A patch rich in arginine is awkward to bind: each arginine ends in a charge that needs a polar partner, yet its long stem and flat tip also invite packing. The site here, on a bacterial SpoVG family protein, combined an arginine-bearing strand, a loop with a methionine, and a helix carrying both charges. The binder was an antibody Fv. All structures and binding outcomes came from prediction, and nothing was measured in an assay.

Target sequence: MQDAPAPERVSLRVVAHDFAYVSVRLPGVSLSGIQAKRDGMGRVRLVFPVTTGRDGQEYPLMALQPGTLEAVTRAVTTAWAEASRPSQGVH

Starting design: VH: QVQLQQSGPELEKPGASVKISCKASGYNISDYFMNWVKQSHGKSLEWIGLIYAGTDFISYNQKFRGKATLTVDKSSSTAYMDLLSLTSEDSAVYFCARDNISDFSFDYWGSGTPVTVSS VL: DIELTQSPAIMSASPGEKVTMTCSASSSVSQIHWYQQKSGTSPKRWIYDTSNLVSGVPGRFSGSGSGNSYSLTISSVEAEDDATYYCQQQNNNSMTFGSGTKVEIK

This is the structural model for those sequences.
């Protein structure tokens, strides 16, 4: 099984050490409204936007196929880790 | 095809050290977290720690701090665990296991490295 | 750390029987993963995020639960299901496994 290709771009808006908003560019589509939660080890879970049904249950507004989900999550994990590196000469 | 190939069985004396290898193939070792797990007497599983070679991040289970040291050689795609100051309580099978990047389950496991510590 | 208690520790079943094993957490967790390990082999990922079957896992397996209480069910056990099943949680940067449920097929 080949890995899905990396997304063309990921963009993070980091809100807290464990929370960011994510936008993703895939071939033919741009996705926004995705959240990323990061644990103390730097591992990331994506949380997709939801709607609430009449039963009070939440339903995802979008989903990624498993291979694409892994590729996007890997890109977000790397991008967030890079954004967290201390810069030389800056506090 | 993802594979994790571990080094063979070790027989050591108390006080010695051992270095266990886990060679990753079929993916880029820098893109995933690698975990190490101890299985005692064919039963209990204990998480030892993880290493993320992409950023050189390492996290240990408190119980194994000072006992285990995790490293990765990216050029050989090989993760290592050193076990220090061996005692009979360290006799176990040791596994490497890769995180699934999206859900953190351990999606691929190494073959296991038996370590026997006897006087 | 969150302790996971698996029950029963050992069970026997005949082919065709329904078996259910439980994994109880000492504190609420969001998800449980399940692994199958056959004697002399490495664990294999079996069920992830509580209820998702890994590709290739037979449809007779199911997982369910929330909070403190989770289960793995085999609707009609087969000889190849003879193995030990471990649950795992990863909340609060803590990674713990249950002690396992050994299923023996007669």
């Amino acid at each position: 099984m080949q890995d899905a290709p990396a997304p063309e771009r990921v963009s993070l808006r980091v809100v807290a050490h464990d929370f960011a908003y994510v936008s993703v560019r895939l071939p033919g589509v741009s996705l926004s409204g995705i959240q990323a939660k990061r644990d103390g080890m730097g591992r990331v879970r994506l949380v997709f936007p939801v709607t609430t049904g009449r039963d009070g249950q939440e339903y995802p507004l979008m989903a990624l196929q498993p291979g694409t989900l892994e590729a996007v999550t890997r890109a977000v994990t790397t991008a967030w880790a890079e954004a967290s590196r201390p810069s030389q000469g800056v506090h | 095809q993802v594979q994790l190939q571990q080094s063979g069985p070790e027989l050591e004396k108390p006080g010695a050290s051992v270095k266990i290898s886990c060679k990753a193939s079929g993916y880029n070792i820098s893109d995933y977290f690698m975990n190490w797990v101890k299985q005692s007497h064919g039963k209990s599983l204990e998480w030892i720690g993880l290493i993320y070679a992409g950023t050189d991040f390492i996290s240990y289970n408190q119980k194994f701090r000072g006992k285990a040291t995790l490293t990765v050689d990216k050029s050989s795609s090989t993760a290592y665990m050193d076990l220090l100051s061996l005692t009979s309580e360290d006799s176990a099978v040791y596994f490497c296991a890769r995180d699934n990047i999206s859900d953190f389950s351990f999606d691929y496991w190494g073959s296991g490295t038996p370590v026997t510590v006897s006087s | 750390d969150i302790e996971l208690t698996q029950s029963p520790a050992i069970m026997s079943a005949s082919p065709g029987e329904k078996v259910t094993m439980t994994c109880s957490a000492s504190s609420s967790v969001s998800q449980i993963h399940w692994y199958q390990q056959k004697s002399g082999t490495s664990p294999k990922r079996w069920i992830y995020d509580t209820s998702n079957l890994v590709s290739g896992v037979p449809g007779r397996f199911s997982g369910s639960g929330s909070g403190n209480s989770y289960s793995l069910t085999i609707s009609s056990v087969e000889a190849e299901d003879d193995a030990t099943y471990y649950c795992q949680q990863q909340n609060n940067n803590s990674m713990t496994f249950g002690s396992g449920t050994k299923v023996e097929i007669k």

Numbering runs sequentially along each chain, without an antibody scheme. Binder residues are labelled heavy or light; unlabelled residues are the target's. Each mutant was built on and compared with the reference, the best design so far, initially the starting one.

## Mutant 1

Heavy Thr55, which grazed Ala81 and Arg85, went to Met, and heavy Asp99, salt-bridged to Arg43, went to Trp. Binding dropped sharply, per the model. No reliable pose emerged. Replacing the arginine's counter-charge with a bulky ring was the likelier cause.

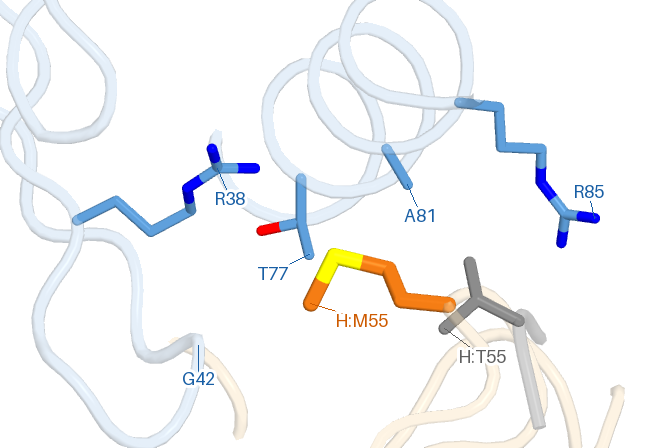
Heavy Thr55 to Met near Ala81 and Arg85, with the old side chain gray, the new one orange and target residues blue. These views use one predicted model apiece and draw its polar contacts as dashes; the text follows the consensus of the predictions, so the two can differ.

## Mutant 2

Heavy Asp103 and heavy Phe104, both in CDR-H3, became Gln. The first had made a backbone hydrogen bond to Arg45; the second had lain across Arg43, Val44 and Arg45. It would seem that this left predicted affinity lower. Heavy Gln103 had no stable contact, heavy Gln104 reached only Arg43, and light Asp49 lost its salt bridge to Arg45. Flexible amides probably covered the strand poorly.

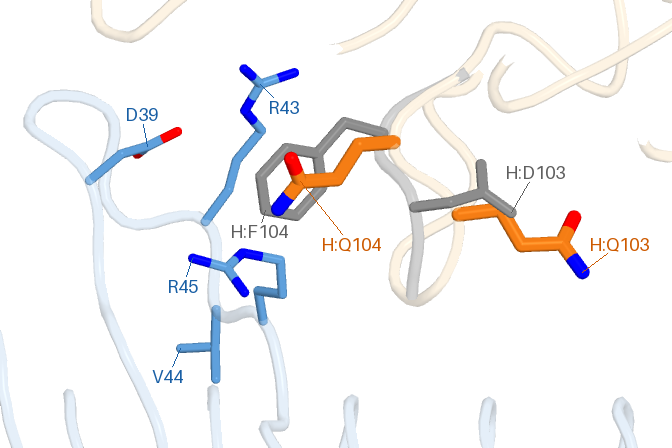
Heavy Asp103 to Gln and heavy Phe104 to Gln beside Arg43, Val44 and Arg45.

## Mutant 3

Heavy Asn100, hydrogen-bonded to Glu70, became Ser, and heavy Phe104, on the strand, became Ile. The predicted effect was severe impairment. The complex could not be placed confidently. Serine may have fallen short of Glu70, and isoleucine offered the arginines no flat face.

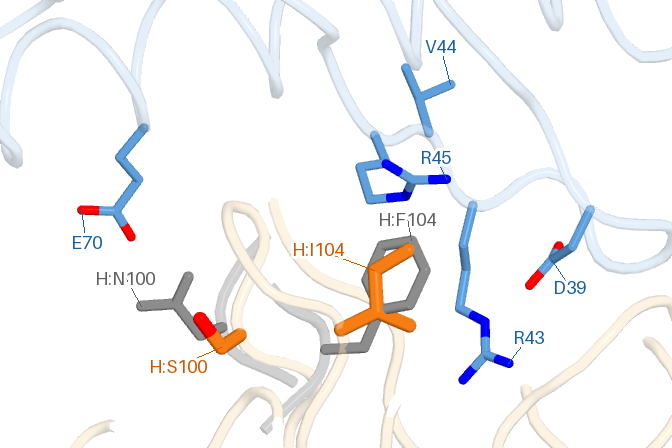
Heavy Asn100 to Ser and heavy Phe104 to Ile, with Glu70 and Arg43 to Arg45.

## Mutant 4

Heavy Phe33, against Arg43 and Thr77, went to Gln; heavy Tyr52, hydrogen-bonded to Thr78, went to Leu. For this mutant, modelled binding deteriorated greatly. The pose was uncertain. Losing two rings and a hydroxyl probably weakened the hold on the helix.

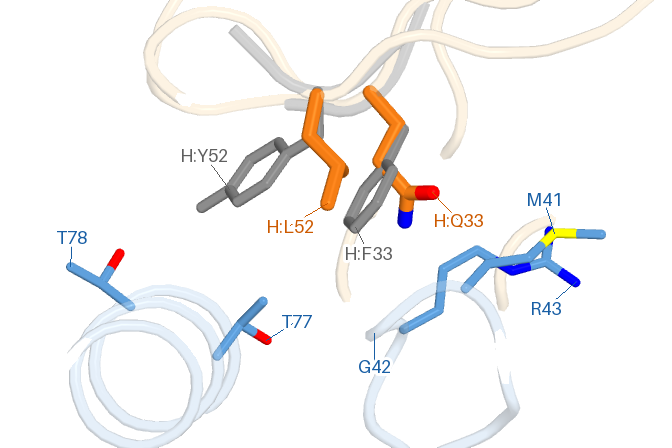
Heavy Phe33 to Gln and heavy Tyr52 to Leu, overlaid on the earlier design's pose near Arg43, Thr77 and Thr78.

## Mutant 5

Heavy Phe57, resting on Met41, became Tyr, and heavy Phe104, spanning the strand, became Leu. The modelled complex seemed far more loosely bound. Without a dependable pose, the changes could not be separated, but the isoleucine result likewise suggested that hydrophobicity alone was insufficient at heavy 104.

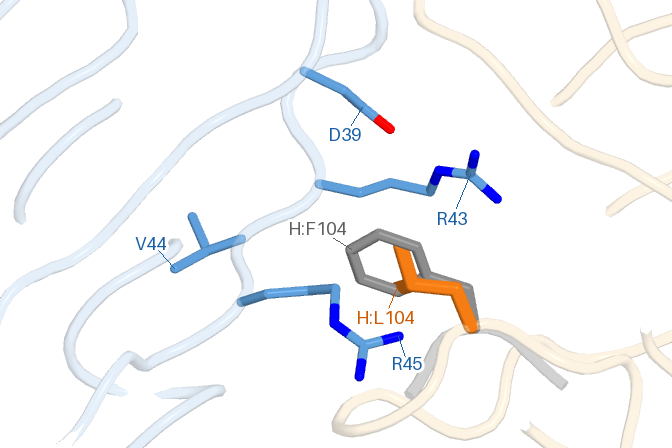
Heavy Phe104 to Leu beside Arg43, Val44 and Arg45.

## Mutant 6

Heavy Phe33, touching Arg43 and Thr77, went to Asn, and heavy Ser102, touching Leu69, went to Ala. Binding fell steeply, per the model. No pose was credible. This second amide at heavy 33 hinted that a ring was needed between strand and helix.

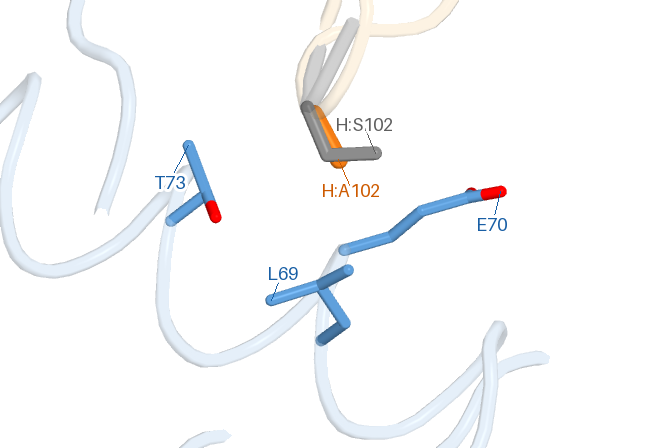
Heavy Ser102 to Ala near Leu69, Glu70 and Thr73.

## Mutant 7

Heavy Phe57, on Met41, became Asp; heavy Ile101, lying along Glu70, Thr73 and Arg74, became Gln. Predicted affinity came out much lower. The binder found no convincing placement, perhaps because two nonpolar contacts had turned polar at once.

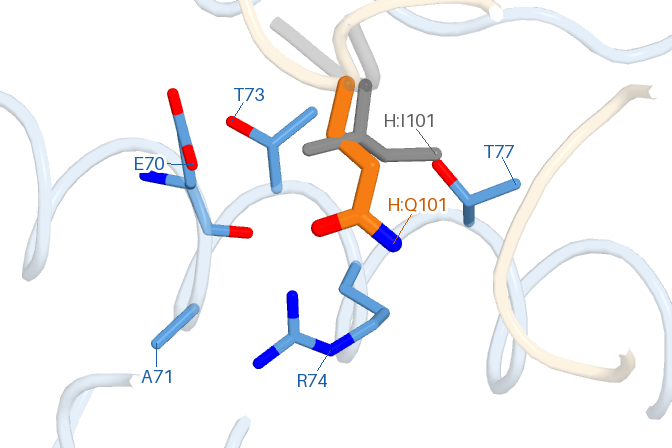
Heavy Ile101 to Gln, overlaid on the earlier design's pose near Glu70, Thr73 and Arg74.

## Mutant 8

Heavy Phe57, on Met41, became Leu, and light Gln31, which only brushed Arg45, became Tyr. The predicted effect was a large improvement, and this became the reference.

Light Tyr31 packed on Arg45, plausibly setting its ring against the flat cation, while heavy Leu57 sat on Gly42. Heavy Ser59 now met Met41, heavy Thr55 packed on Thr78, and heavy Asp31 gained a backbone hydrogen bond to Arg74. The smaller leucine may have let CDR-H2 settle closer, though neither change was tested alone.

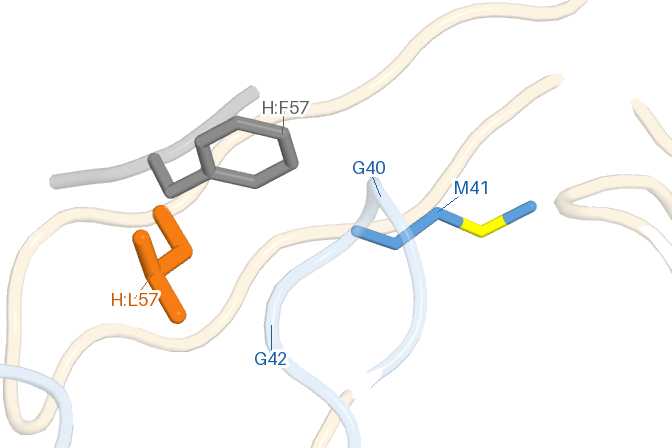
Heavy Phe57 to Leu beside Gly40, Met41 and Gly42.

## Mutant 9

Heavy Gly54, with no lasting contact, went to Glu, and heavy Ile101, on Glu70, Thr73 and Arg74, went to Phe. Modelled binding deteriorated greatly. Heavy Glu54 skimmed Thr78, Glu82 and Arg85, and the new ring extended to Thr77. Despite gains elsewhere, the heavy Asp99–Arg43 salt bridge and heavy Asn100–Glu70 hydrogen bond disappeared. The added bulk may have displaced CDR-H3.

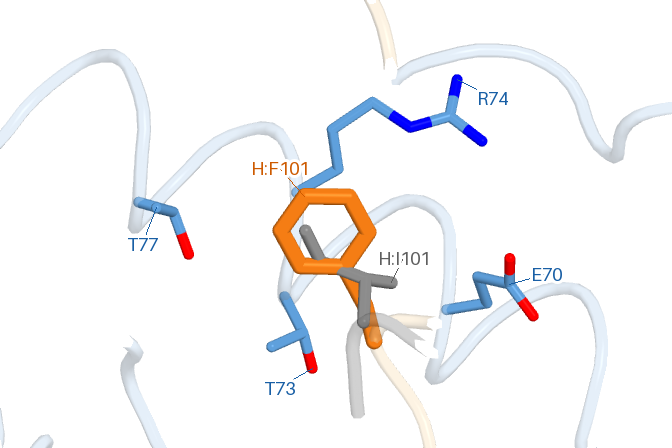
Heavy Ile101 to Phe along Glu70, Thr73, Arg74 and Thr77.

## Mutant 10

Heavy Phe104, on the strand, became Trp; light Ser94, at the fringe of Met41, became Leu. The modelled complex seemed about as tightly bound, so the reference stayed. Heavy Trp104 kept the strand contacts, reached Asp39 and hydrogen-bonded to the Val44 backbone, while light Leu94 made no steady contact. A larger ring apparently fitted, without net gain for the pair.

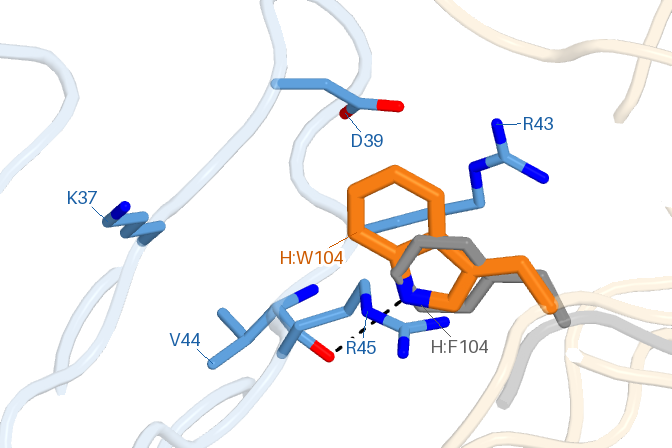
Heavy Phe104 to Trp beside Asp39, Arg43, Val44 and Arg45.

## Mutant 11

Heavy Asn100, the partner of Glu70, went to Asp, and light Tyr31, on Arg45, returned to Gln. Binding dropped sharply, per the model. No trustworthy pose remained. Since the starting design had docked with light Gln31, repulsion between the new aspartate and Glu70 was the stronger suspect.

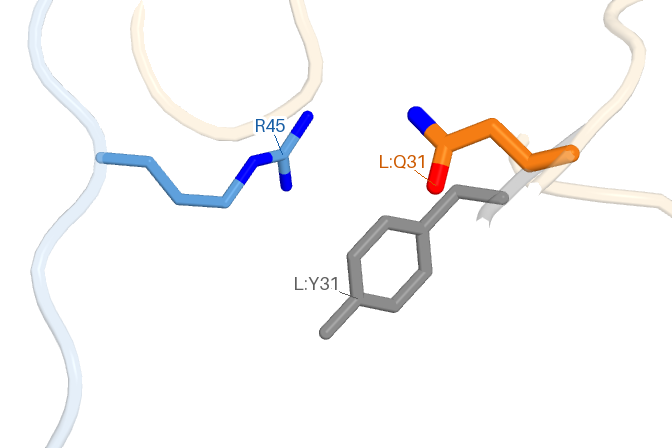
Light Tyr31 to Gln beside Arg45.

## Mutant 12

Heavy Ser59, against Met41, became Lys, and heavy Tyr108, with no regular contact, became Asp. It would seem that predicted affinity ended far lower. Heavy Lys59 still touched Met41 and heavy Asp108 stayed off the target. Heavy Asp31 gained a salt bridge to Arg74, but heavy Asn100 and heavy Ser102 lost Glu70, and heavy Thr55 lost Thr78. The damage looked indirect, its origin unclear.

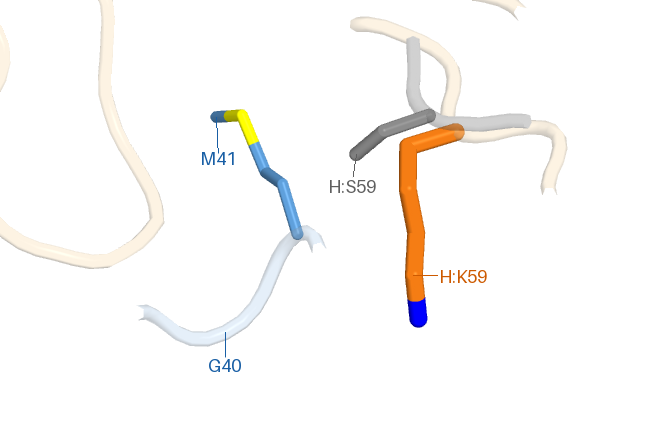
Heavy Ser59 to Lys near Gly40 and Met41.

## Mutant 13

Light Ser55, without a steady contact, went to Lys; light Asn93, hydrogen-bonded to the Gly40 backbone, went to Tyr. The prediction was a probable wash, and neither was kept. Light Lys55 stayed clear of the target and light Tyr93 packed on Gly40. Light Asn92 formed a backbone hydrogen bond with that glycine, perhaps replacing the lost one.

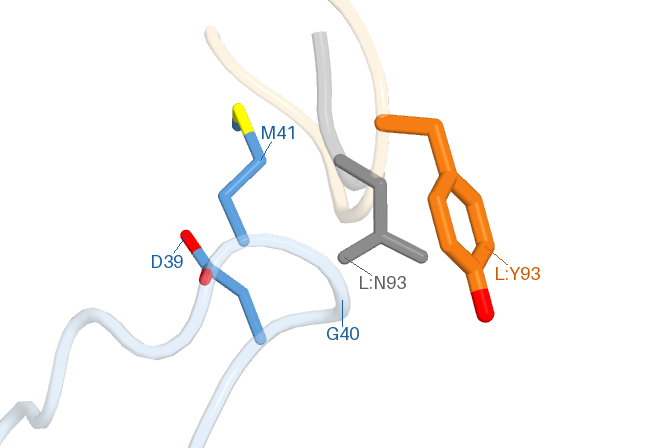
Light Asn93 to Tyr near Asp39, Gly40 and Met41.

## Mutant 14

Heavy Asp103, with its backbone bond to Arg45, became Glu, and light Ser94, grazing Met41, became Thr. Modelled binding deteriorated. The backbone bond survived and heavy Asp31 gained a salt bridge to Arg74, but light Thr94 left the target and packing on Glu70, Thr73 and Arg74 thinned. Even with charge conserved, the longer side chain may have shifted CDR-H3.

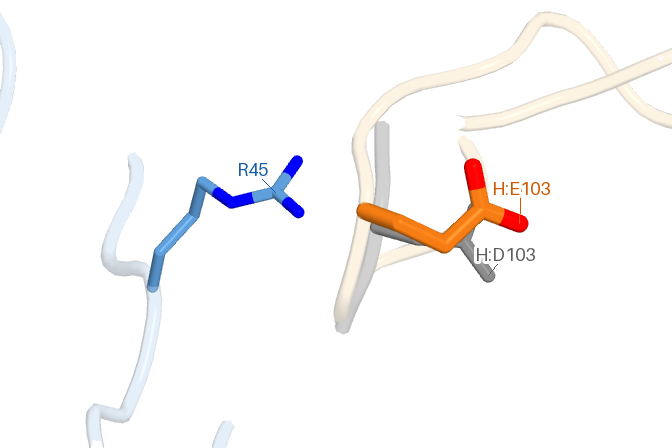
Heavy Asp103 to Glu beside Arg45.

## Mutant 15

Heavy Gly54, lacking a stable contact, became Glu, and heavy Phe104, across the strand, became His. The modelled complex seemed more tightly bound, and this became the reference.

Heavy His104 kept the packing and added a hydrogen bond to the Val44 backbone; heavy Glu54 merely brushed Thr78. Some packing on Thr73 and Arg74 went, as did an unfavorable approach of heavy Asp107 to Glu70. A compact ring with a polar nitrogen plausibly suited the strand's edge, but tryptophan had made the same bond without a gain, so that bond was not a full explanation.

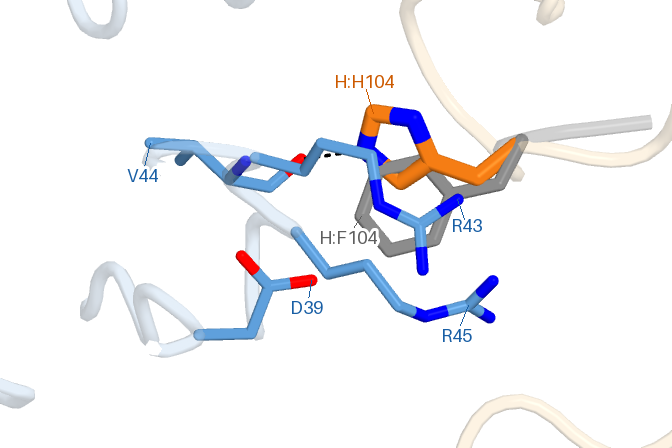
Heavy Phe104 to His beside Arg43, Val44 and Arg45.

## Mutant 16

Heavy His104, packed on the strand and bonded to Val44, returned to Phe, and light Tyr31, on Arg45, went to Gly. Binding dropped, per the model. The ring still packed, but the hydrogen bond vanished, and light Gly31 no longer engaged Arg45. Either loss could have mattered.

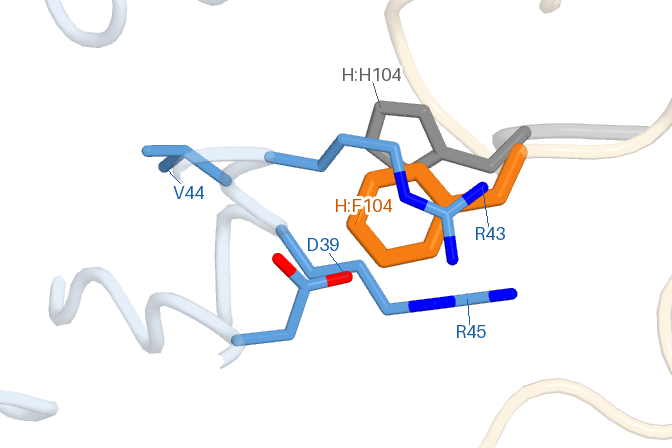
Heavy His104 to Phe beside Arg43, Val44 and Arg45.

## Mutant 17

Heavy Phe33, on Gly42, Arg43 and Thr77, became Trp; heavy Glu54, brushing Thr78, became Gln. Predicted affinity stayed about where it was, as did the reference. Heavy Trp33 held Gly42 and Arg43 but released Thr77, and heavy Gln54 grazed Arg74 and Thr78. Another ring seemed acceptable at heavy 33, and charge seemed dispensable at heavy 54.

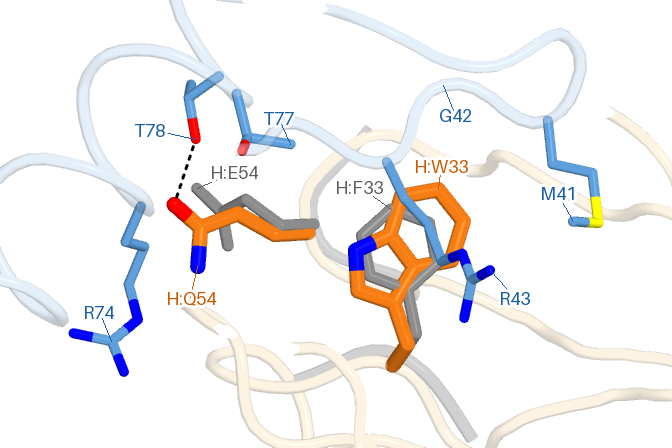
Heavy Phe33 to Trp and heavy Glu54 to Gln near Gly42, Arg43, Arg74, Thr77 and Thr78.

## Mutant 18

Heavy Ile101, on Glu70 and Arg74, went to Phe, and light Gln90, hydrogen-bonded to Arg43, went to Asp. The predicted effect was impairment. Light Asp90 salt-bridged Arg43 and the ring added Thr73 and Thr77, but packing on Leu69 and Val44 was lost. So was the heavy Asn100–Glu70 bond, as in mutant 9, again suggesting that phenylalanine crowded CDR-H3.

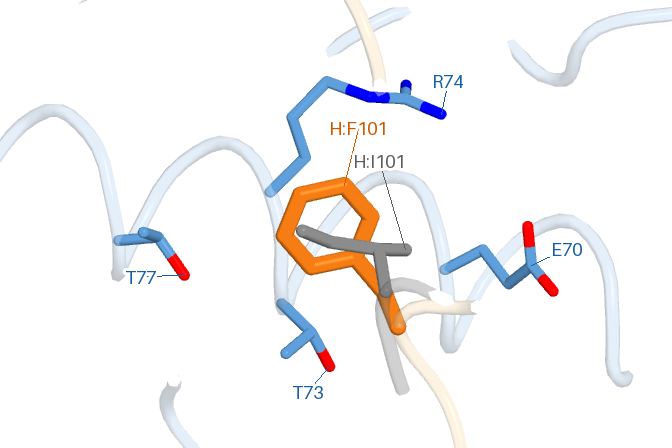
Heavy Ile101 to Phe along Glu70, Thr73, Arg74 and Thr77.

## The best design and what the target favored

Mutant 15 was the best overall, with a confidently modelled interface and predicted binding far better than at the start. It carried heavy Gly54 to Glu, heavy Phe57 to Leu, heavy Phe104 to His and light Gln31 to Tyr.

Final design: VH: QVQLQQSGPELEKPGASVKISCKASGYNISDYFMNWVKQSHGKSLEWIGLIYAETDLISYNQKFRGKATLTVDKSSSTAYMDLLSLTSEDSAVYFCARDNISDHSFDYWGSGTPVTVSS VL: DIELTQSPAIMSASPGEKVTMTCSASSSVSYIHWYQQKSGTSPKRWIYDTSNLVSGVPGRFSGSGSGNSYSLTISSVEAEDDATYYCQQQNNNSMTFGSGTKVEIK

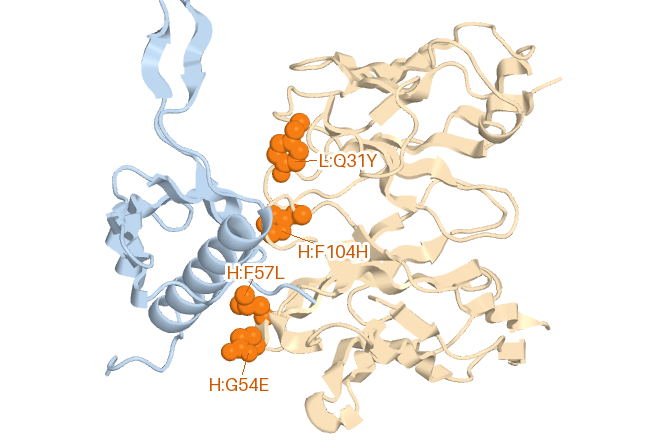
The whole final complex, with the target pale blue, the binder pale orange and side chains that differ from the start as orange spheres.

Because changes came in pairs, preferences at single positions remained inferences. On the strand, the predictions favored giving each arginine both rings and an acid: heavy Phe33 and heavy Asp99 for Arg43; light Tyr31 and light Asp49 for Arg45; and an aromatic at heavy 104 across both, His in the best design. Heavy Asp103 was best left unchanged.

On the helix, they favored a neutral hydrogen-bond donor, heavy Asn100, facing Glu70, a moderately sized hydrophobe at heavy 101, and heavy Tyr52 against Thr77 and Thr78. Around Met41 and Gly42, they favored nonpolar packing from heavy Trp47, heavy Leu50, heavy Leu57 and light Met95, with a small residue at heavy 59.

They argued against removing the rings at heavy 33 or heavy 104, placing an acid opposite Glu70, and adding bulk at heavy 101. New contacts did not pay when established ones were lost with them.